The target is a bacterial DUF2442 domain-containing protein: MKVYQYKSPTGLFLIKPQANGRWGLWFKDDLLGSYHSAMAAADDVYMQATGDYDWDSLDDVDIPTDISEWEVVAR

We start from this antibody Fv, numbered sequentially along each chain: VH: QVQLQESGPGLVKPSQTLSLTCSFSGFSNPLTASDMGWIRQPSGKGLEWLAHIYWNDDKYYNPSLKSRLTISKDTSKNQVSLKITSVTAADTAVYFCAHIRRSFWPFDYWGQGTLVTVSS VL: DIQMTQSTSSLSASVGDRVTITCRASQSIDGILNWYQQKPGKAVKLLIYYASKLHSGVPSRFSGSGSGTDYTLTISSLQQEDFATYFCQQGFSTVLTFGQGTKLEIK

Co-folded model of the target and the binder:
């Protein structure tokens, strides 16, 4: 079961499967969103549209442009 | 700072096409600022979601109205538009545009609404 | 479509009261439930998203709770500016639906 990880300067992002077939976006153990795809979650991190004010207002950060640039964490 | 302003015709005759425009400004993140939806409210009644669009041009429509609705955006003008064809008196309502977030799908910022009356 | 029911259409209360407004979904929506405040002639405001998360700038006297099909909005100590109509909305389905609203009136 794939889990995606991005170790950002301000905390750990995880994109994990949910039981309902959705994907959860987690930041520092807080669930920021439930998405229909992992790609949509990764897009929101890149676009800084996650709902976490500190992340969404952060300047000068190198962000994975899409899900393919995230680290896949085996189990 | 976030400002959303609906613009519409005020009065429309039955069978015509209703065209609405939402102009927006003041978003701190301009890349997702065009993530907008339309919601309407008939006088003294509840809210009805009509459509929304995302920055990547993904579009979602209320299926009860889908054949009559067209949503579009013009990012160079900071505008999102809705067309409703073949209007009837049942389309008389206050029309709101509102910014939508993909995470949990809240409408986090709304305009003040514009009244559209369909009158013979 | 997921039908959202606010069983109370109108509720009377006084400044300082604790007020609870309920919303029921026709099926489980996994906590994907948002609350809004509407005053005549003003833009609608998001209060609560994902059942219990407070939107930026919303006073802490507002709180939300619930799971499955049953959700509540609570105002812990009612203020004069809180007299308004309150709507719930689910985002679980791609077809977004609202409750019919609960009008909170001064007693």

All the structures and effects we discuss come from computational predictions judged at the binding interface, not from measurements.

## Mutant 1: Heavy CDR-H3

We begin with heavy R101->M, R102->H and W105->I. Heavy R101 grazes target A49, T50 and G51, heavy R102 rests against target Y35, and heavy W105 lies across target R22, S34 and H36. Together, the substitutions are expected to hurt. No reliable pose emerges, and with two arginines and a large ring gone at once, we cannot say which loss matters.

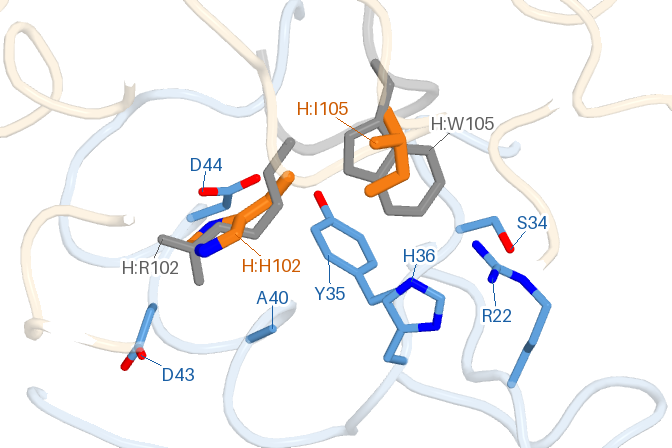
Heavy R102->H and W105->I near target R22, Y35 and H36, with old side chains gray, new ones orange and target residues blue. Dashes in these pictures mark polar contacts in a single prediction; some don't hold up in repeat predictions, and the text doesn't count them.

## Mutant 2: Heavy position 31

In CDR-H1, heavy L31 sits against M47 on a target helix. We try heavy L31->F, and the expected effect is about neutral, so the parent sequence stays. Phenylalanine meets the same methionine, which suggests that extra hydrophobic bulk adds little here.

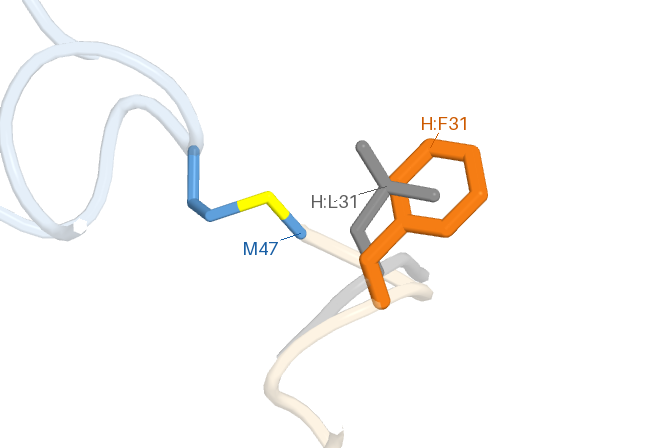
Heavy L31->F beside target M47.

## Mutant 3: Heavy position 101

Now take heavy R101->T alone, replacing the arginine that skims the target from A49 to G51. This is expected to hurt, and the model cannot place the mutant with confidence. Such faint contacts hardly explain the loss; perhaps arginine's charge or reach helps position CDR-H3.

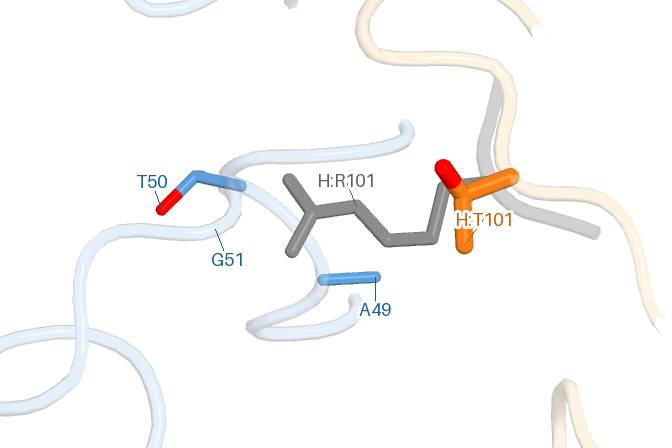
Heavy R101->T next to target A49, T50 and G51.

## Mutant 4: CDR-H3 and the light framework

Here we combine heavy R102->V, heavy S103->M and light Y49->L. The arginine leans on target Y35, the serine brushes target L32, G33, Y35, D44 and T50, and the framework tyrosine has no consistent contact with the target. The set is expected to hurt badly. The pose is uncertain, leaving lost charge and crowding around the serine's site as possibilities we cannot separate.

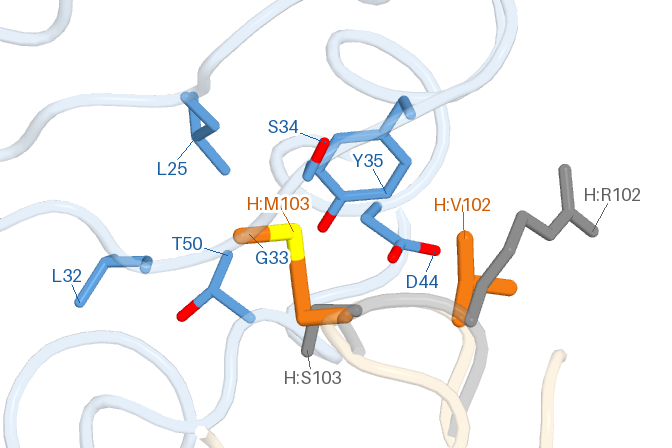
Heavy R102->V and S103->M, laid onto the parent's pose, near target G33, Y35 and D44.

## Mutant 5: Heavy position 103

What about heavy S103->T by itself? It keeps the hydroxyl and adds a methyl group where serine lightly meets target G33, Y35 and their neighbors. We expect it to hurt a great deal. There is no dependable pose to inspect, but serine may occupy a space too tight for a branched side chain.

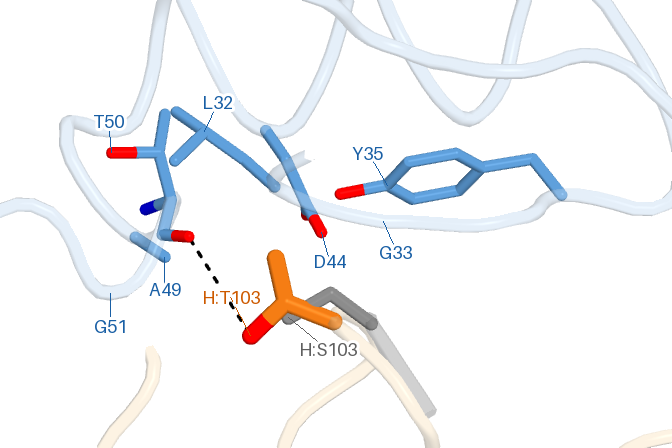
Heavy S103->T among target L32, G33, Y35, D44 and T50.

## Mutant 6: Three loops

Next come heavy L31->V, heavy S103->L and, in CDR-L3, light F92->D. Heavy L31 contacts target M47, heavy S103 grazes the surface around target Y35, and light F92 lies against target R22 while hydrogen-bonding to it through the backbone. This combination is expected to hurt severely, and its placement is unresolved. Leucine at heavy 103 would fit our crowding idea, though either companion could contribute.

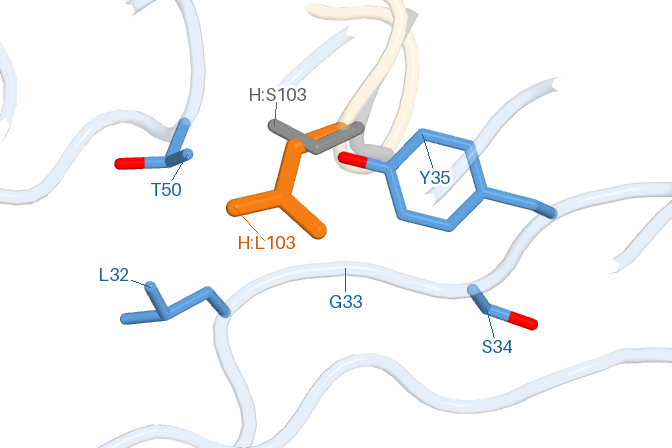
Heavy S103->L, overlaid on the parent's pose, beside target L32, G33 and Y35.

## Mutant 7: Light position 50

Over in CDR-L2, light Y50->R replaces a ring that rests on L31 in a target strand. The substitution is expected to hurt. Without a trustworthy pose, we can only infer that this leucine is better matched by an aromatic face than by a charged group.

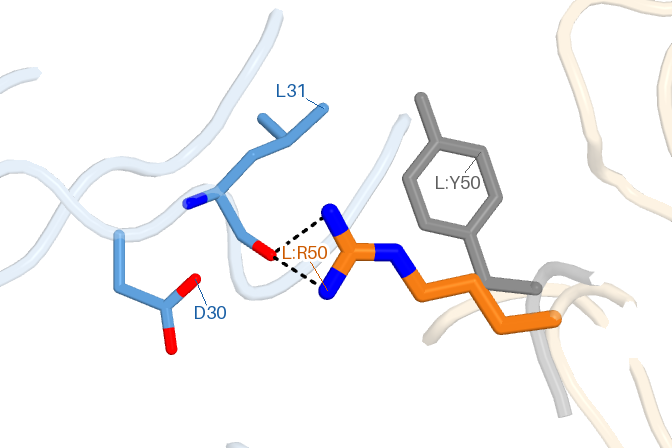
Light Y50->R near target D30 and L31.

## Mutant 8: Glycine at heavy 101

Heavy R101->G removes the side chain from the residue bordering target A49, T50 and G51. We expect this to hurt greatly, and no clear binding arrangement appears. Threonine was also unfavorable, so arginine may support the loop's shape, with glycine's flexibility adding a further cost.

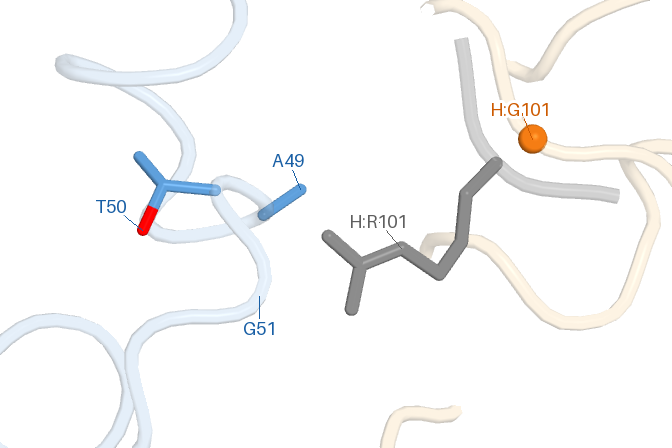
Heavy R101->G alongside target A49, T50 and G51.

## Mutant 9: Arginine at heavy 31

We return to the leucine against target M47 with heavy L31->R. This is expected to help substantially, and the mutant becomes the parent sequence. Arginine keeps the methionine contact and adds a hydrogen bond to the backbone of target Y46. Its long hydrocarbon stem probably does leucine's job, while its tip supplies a donor that leucine and phenylalanine lack.

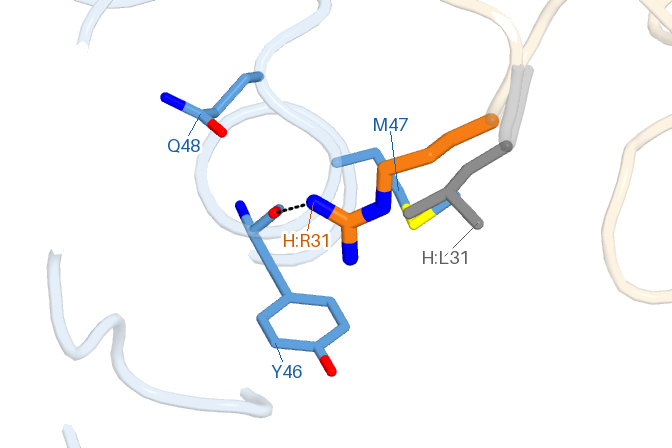
Heavy L31->R with target Y46, M47 and Q48.

## Mutant 10: Light position 92

Light F92->Y adds a hydroxyl to the ring lying against target R22. It is expected to make little difference, and we do not carry it forward. Tyrosine retains the packing and backbone hydrogen bond with target R22 and also reaches target N20, while heavy R101 gains a hydrogen bond to the backbone of target A49. Those added contacts bring no clear predicted benefit.

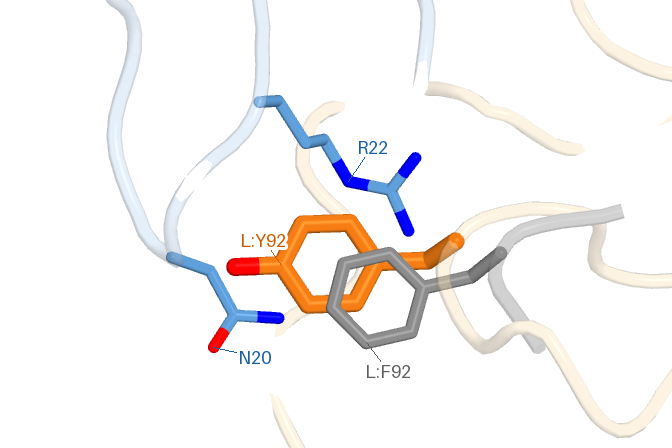
Light F92->Y beside target N20 and R22.

## Mutant 11: Valine at heavy 31

Heavy R31->V puts a short, branched residue where arginine touches target M47 and bonds to the backbone of target Y46. We expect the change to hurt. Valine still meets the methionine, but the hydrogen bond disappears. Also lost are heavy N29's bond to the target Q48 backbone, heavy T32's contact with target M47, and light K53's salt bridge to target D30. Hydrophobic contact alone seems unable to replace arginine's polar reach.

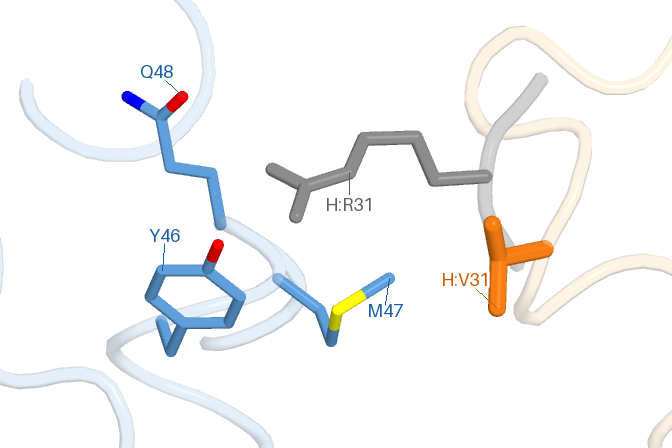
Heavy R31->V near target Y46, M47 and Q48.

## Mutant 12: Light positions 32 and 91

Now we pair light I32->Y in CDR-L1 with light G91->A in CDR-L3. The isoleucine only skims target R22 and S34, and the glycine has no lasting target contact. The pair is expected to help, and both enter the parent sequence.

Light Y32 hydrogen-bonds to target Q18, N20 and S34 and presses against target R22 and S34. Light A91's backbone bonds to target R22, and heavy S103 bonds to the backbone of target S34, although light F92 stops packing against target R22. Tyrosine's ring and hydroxyl plausibly suit this polar patch, while alanine may steady its loop; we cannot divide the credit.

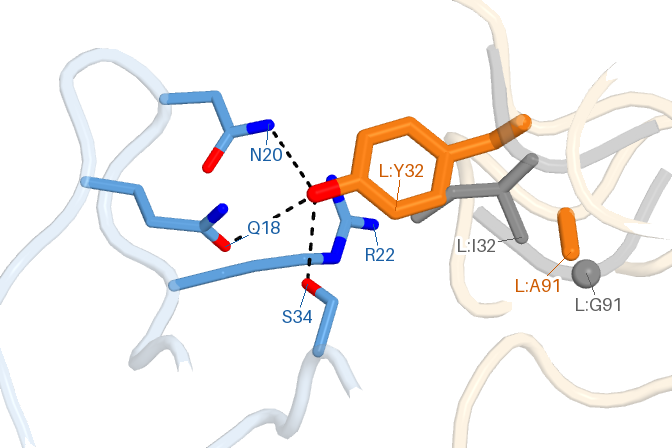
Light I32->Y and G91->A with target Q18, N20, R22 and S34.

## Mutant 13: Across both chains

Consider heavy R31->Q, heavy W105->N and light Y32->K. The arginine engages target Y46 and M47, the tryptophan covers target R22 and S34 through H36, and the tyrosine makes the polar network we just saw. Together they are expected to hurt sharply. No convincing pose results; giving up broad aromatic surfaces and the arginine's reach probably removes too much support at once.

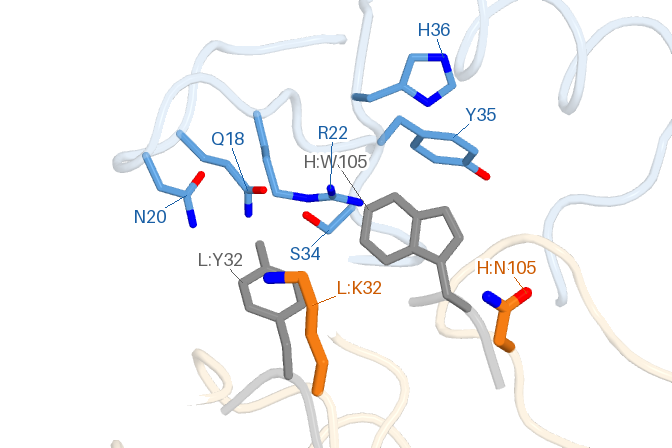
Light Y32->K and heavy W105->N near target Q18, N20, R22, S34 and H36.

## Mutant 14: Heavy 34 and light 92

Heavy S34->G changes a CDR-H1 residue with no stable target contact, and light F92->D changes one whose backbone bonds to target R22. The pair is expected to hurt considerably. Aspartate keeps that bond and even forms a salt bridge with target R22, but light Y32 loses its hydrogen bond to target N20. Stripping water from aspartate may be costly, or glycine may loosen CDR-H1. Notice that a new salt bridge does not guarantee a predicted gain.

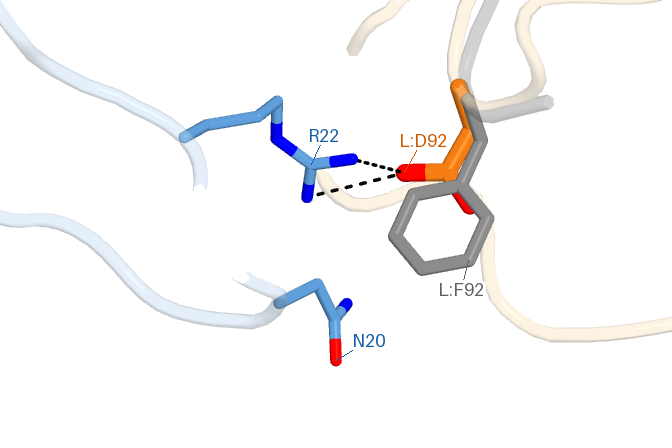
Light F92->D beside target N20 and R22.

## Mutant 15: CDR-H2 and light 92

Here heavy Y54->F and N56->D, both in CDR-H2, accompany light F92->Y. Heavy Y54 has no regular target partner, heavy N56 grazes target D43, and light F92 bonds through its backbone to target R22. We expect this set to help, and all three join the parent sequence.

Heavy F54, W55 and D56 now gather against target H36, with the aspartate hydrogen-bonding to it. Light Y92 rests on target N20 and bonds to it through the backbone. Heavy R31 trades its target Y46 bond for packing and a salt bridge with target D43, while heavy N29 loses its bonds to the backbone of target M47 and Q48. Light F92->Y was neutral earlier, so enclosing the histidine is a plausible explanation, but that comparison involved a different parent sequence.

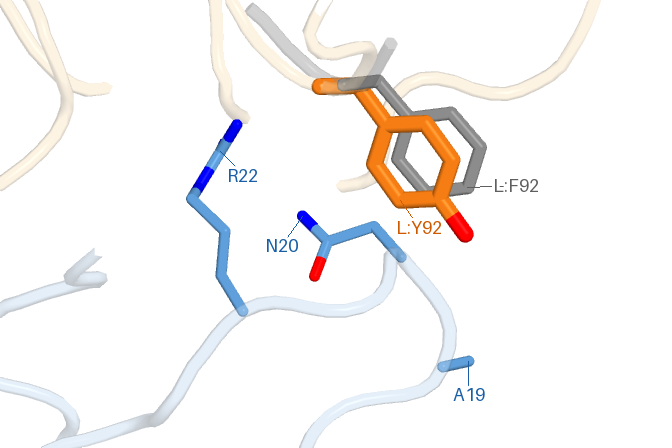
Light F92->Y near target A19, N20 and R22, with the previous binder laid onto the new pose.

## Mutant 16: CDR-H3 and CDR-L3

We now combine heavy R102->M with light A91->G and S93->E. Heavy R102 lies against target Y35 and D43 and forms salt bridges with target D43 and D44. Light A91's backbone bonds to target R22, which light S93 merely brushes. This mutant is expected to hurt markedly.

Methionine touches target Y35, H36 and A40 but cannot make salt bridges, while both light positions keep their contacts. Heavy W105 gains a bond to the target S34 backbone, yet heavy W55 stops packing against target H36 and A40, as does heavy S103 against target Y35. Lost charge pairing is a likely cause, though it is not tested alone.

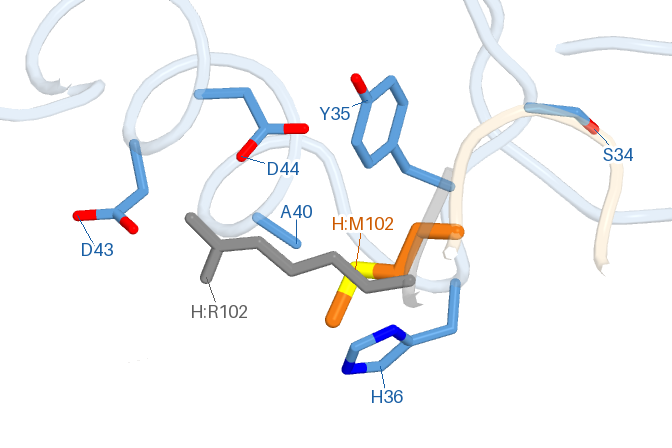
Heavy R102->M among target Y35, H36, A40, D43 and D44.

## What the target asks of a binder

Our best design is mutant 15, carrying heavy L31->R, Y54->F and N56->D with light I32->Y, G91->A and F92->Y. Relative to the start, these are together expected to help greatly, and the predicted interface is confident.

Here is its sequence: VH: QVQLQESGPGLVKPSQTLSLTCSFSGFSNPRTASDMGWIRQPSGKGLEWLAHIFWDDDKYYNPSLKSRLTISKDTSKNQVSLKITSVTAADTAVYFCAHIRRSFWPFDYWGQGTLVTVSS VL: DIQMTQSTSSLSASVGDRVTITCRASQSIDGYLNWYQQKPGKAVKLLIYYASKLHSGVPSRFSGSGSGTDYTLTISSLQQEDFATYFCQQAYSTVLTFGQGTKLEIK

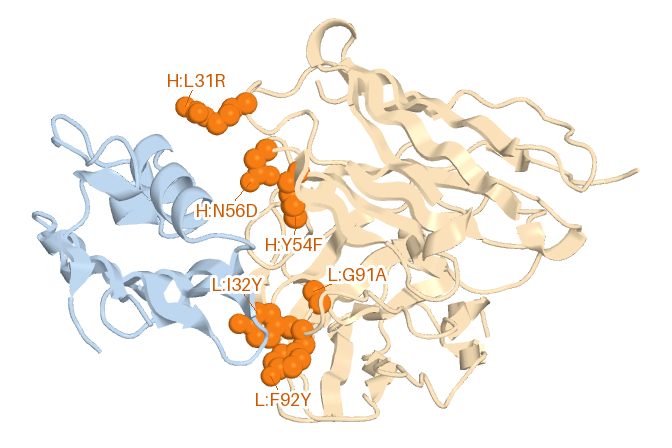
The whole final complex, with the target pale blue, the binder pale orange and side chains that differ from the start as orange spheres.

The predictions favor long, positive side chains at heavy 31 and 102, facing the target's acidic helix at D43 and D44. They favor aromatics at heavy 54 and 55 and aspartate at heavy 56 around target H36. Heavy F104, never varied, lies along the target strand from L31 to S34, and heavy W105 covers target R22. Light Y32, A91 and Y92 supply packing and hydrogen bonds around target Q18, N20 and R22, although their benefits appear only in combinations.

The predictions also favor keeping the small serine at heavy 103, arginine at heavy 101 and tyrosine at light 50. They weigh against valine at heavy 31 and, with less certainty because other substitutions came along, against aspartate at light 92, losing the charge at heavy 102 or removing the ring at heavy 105.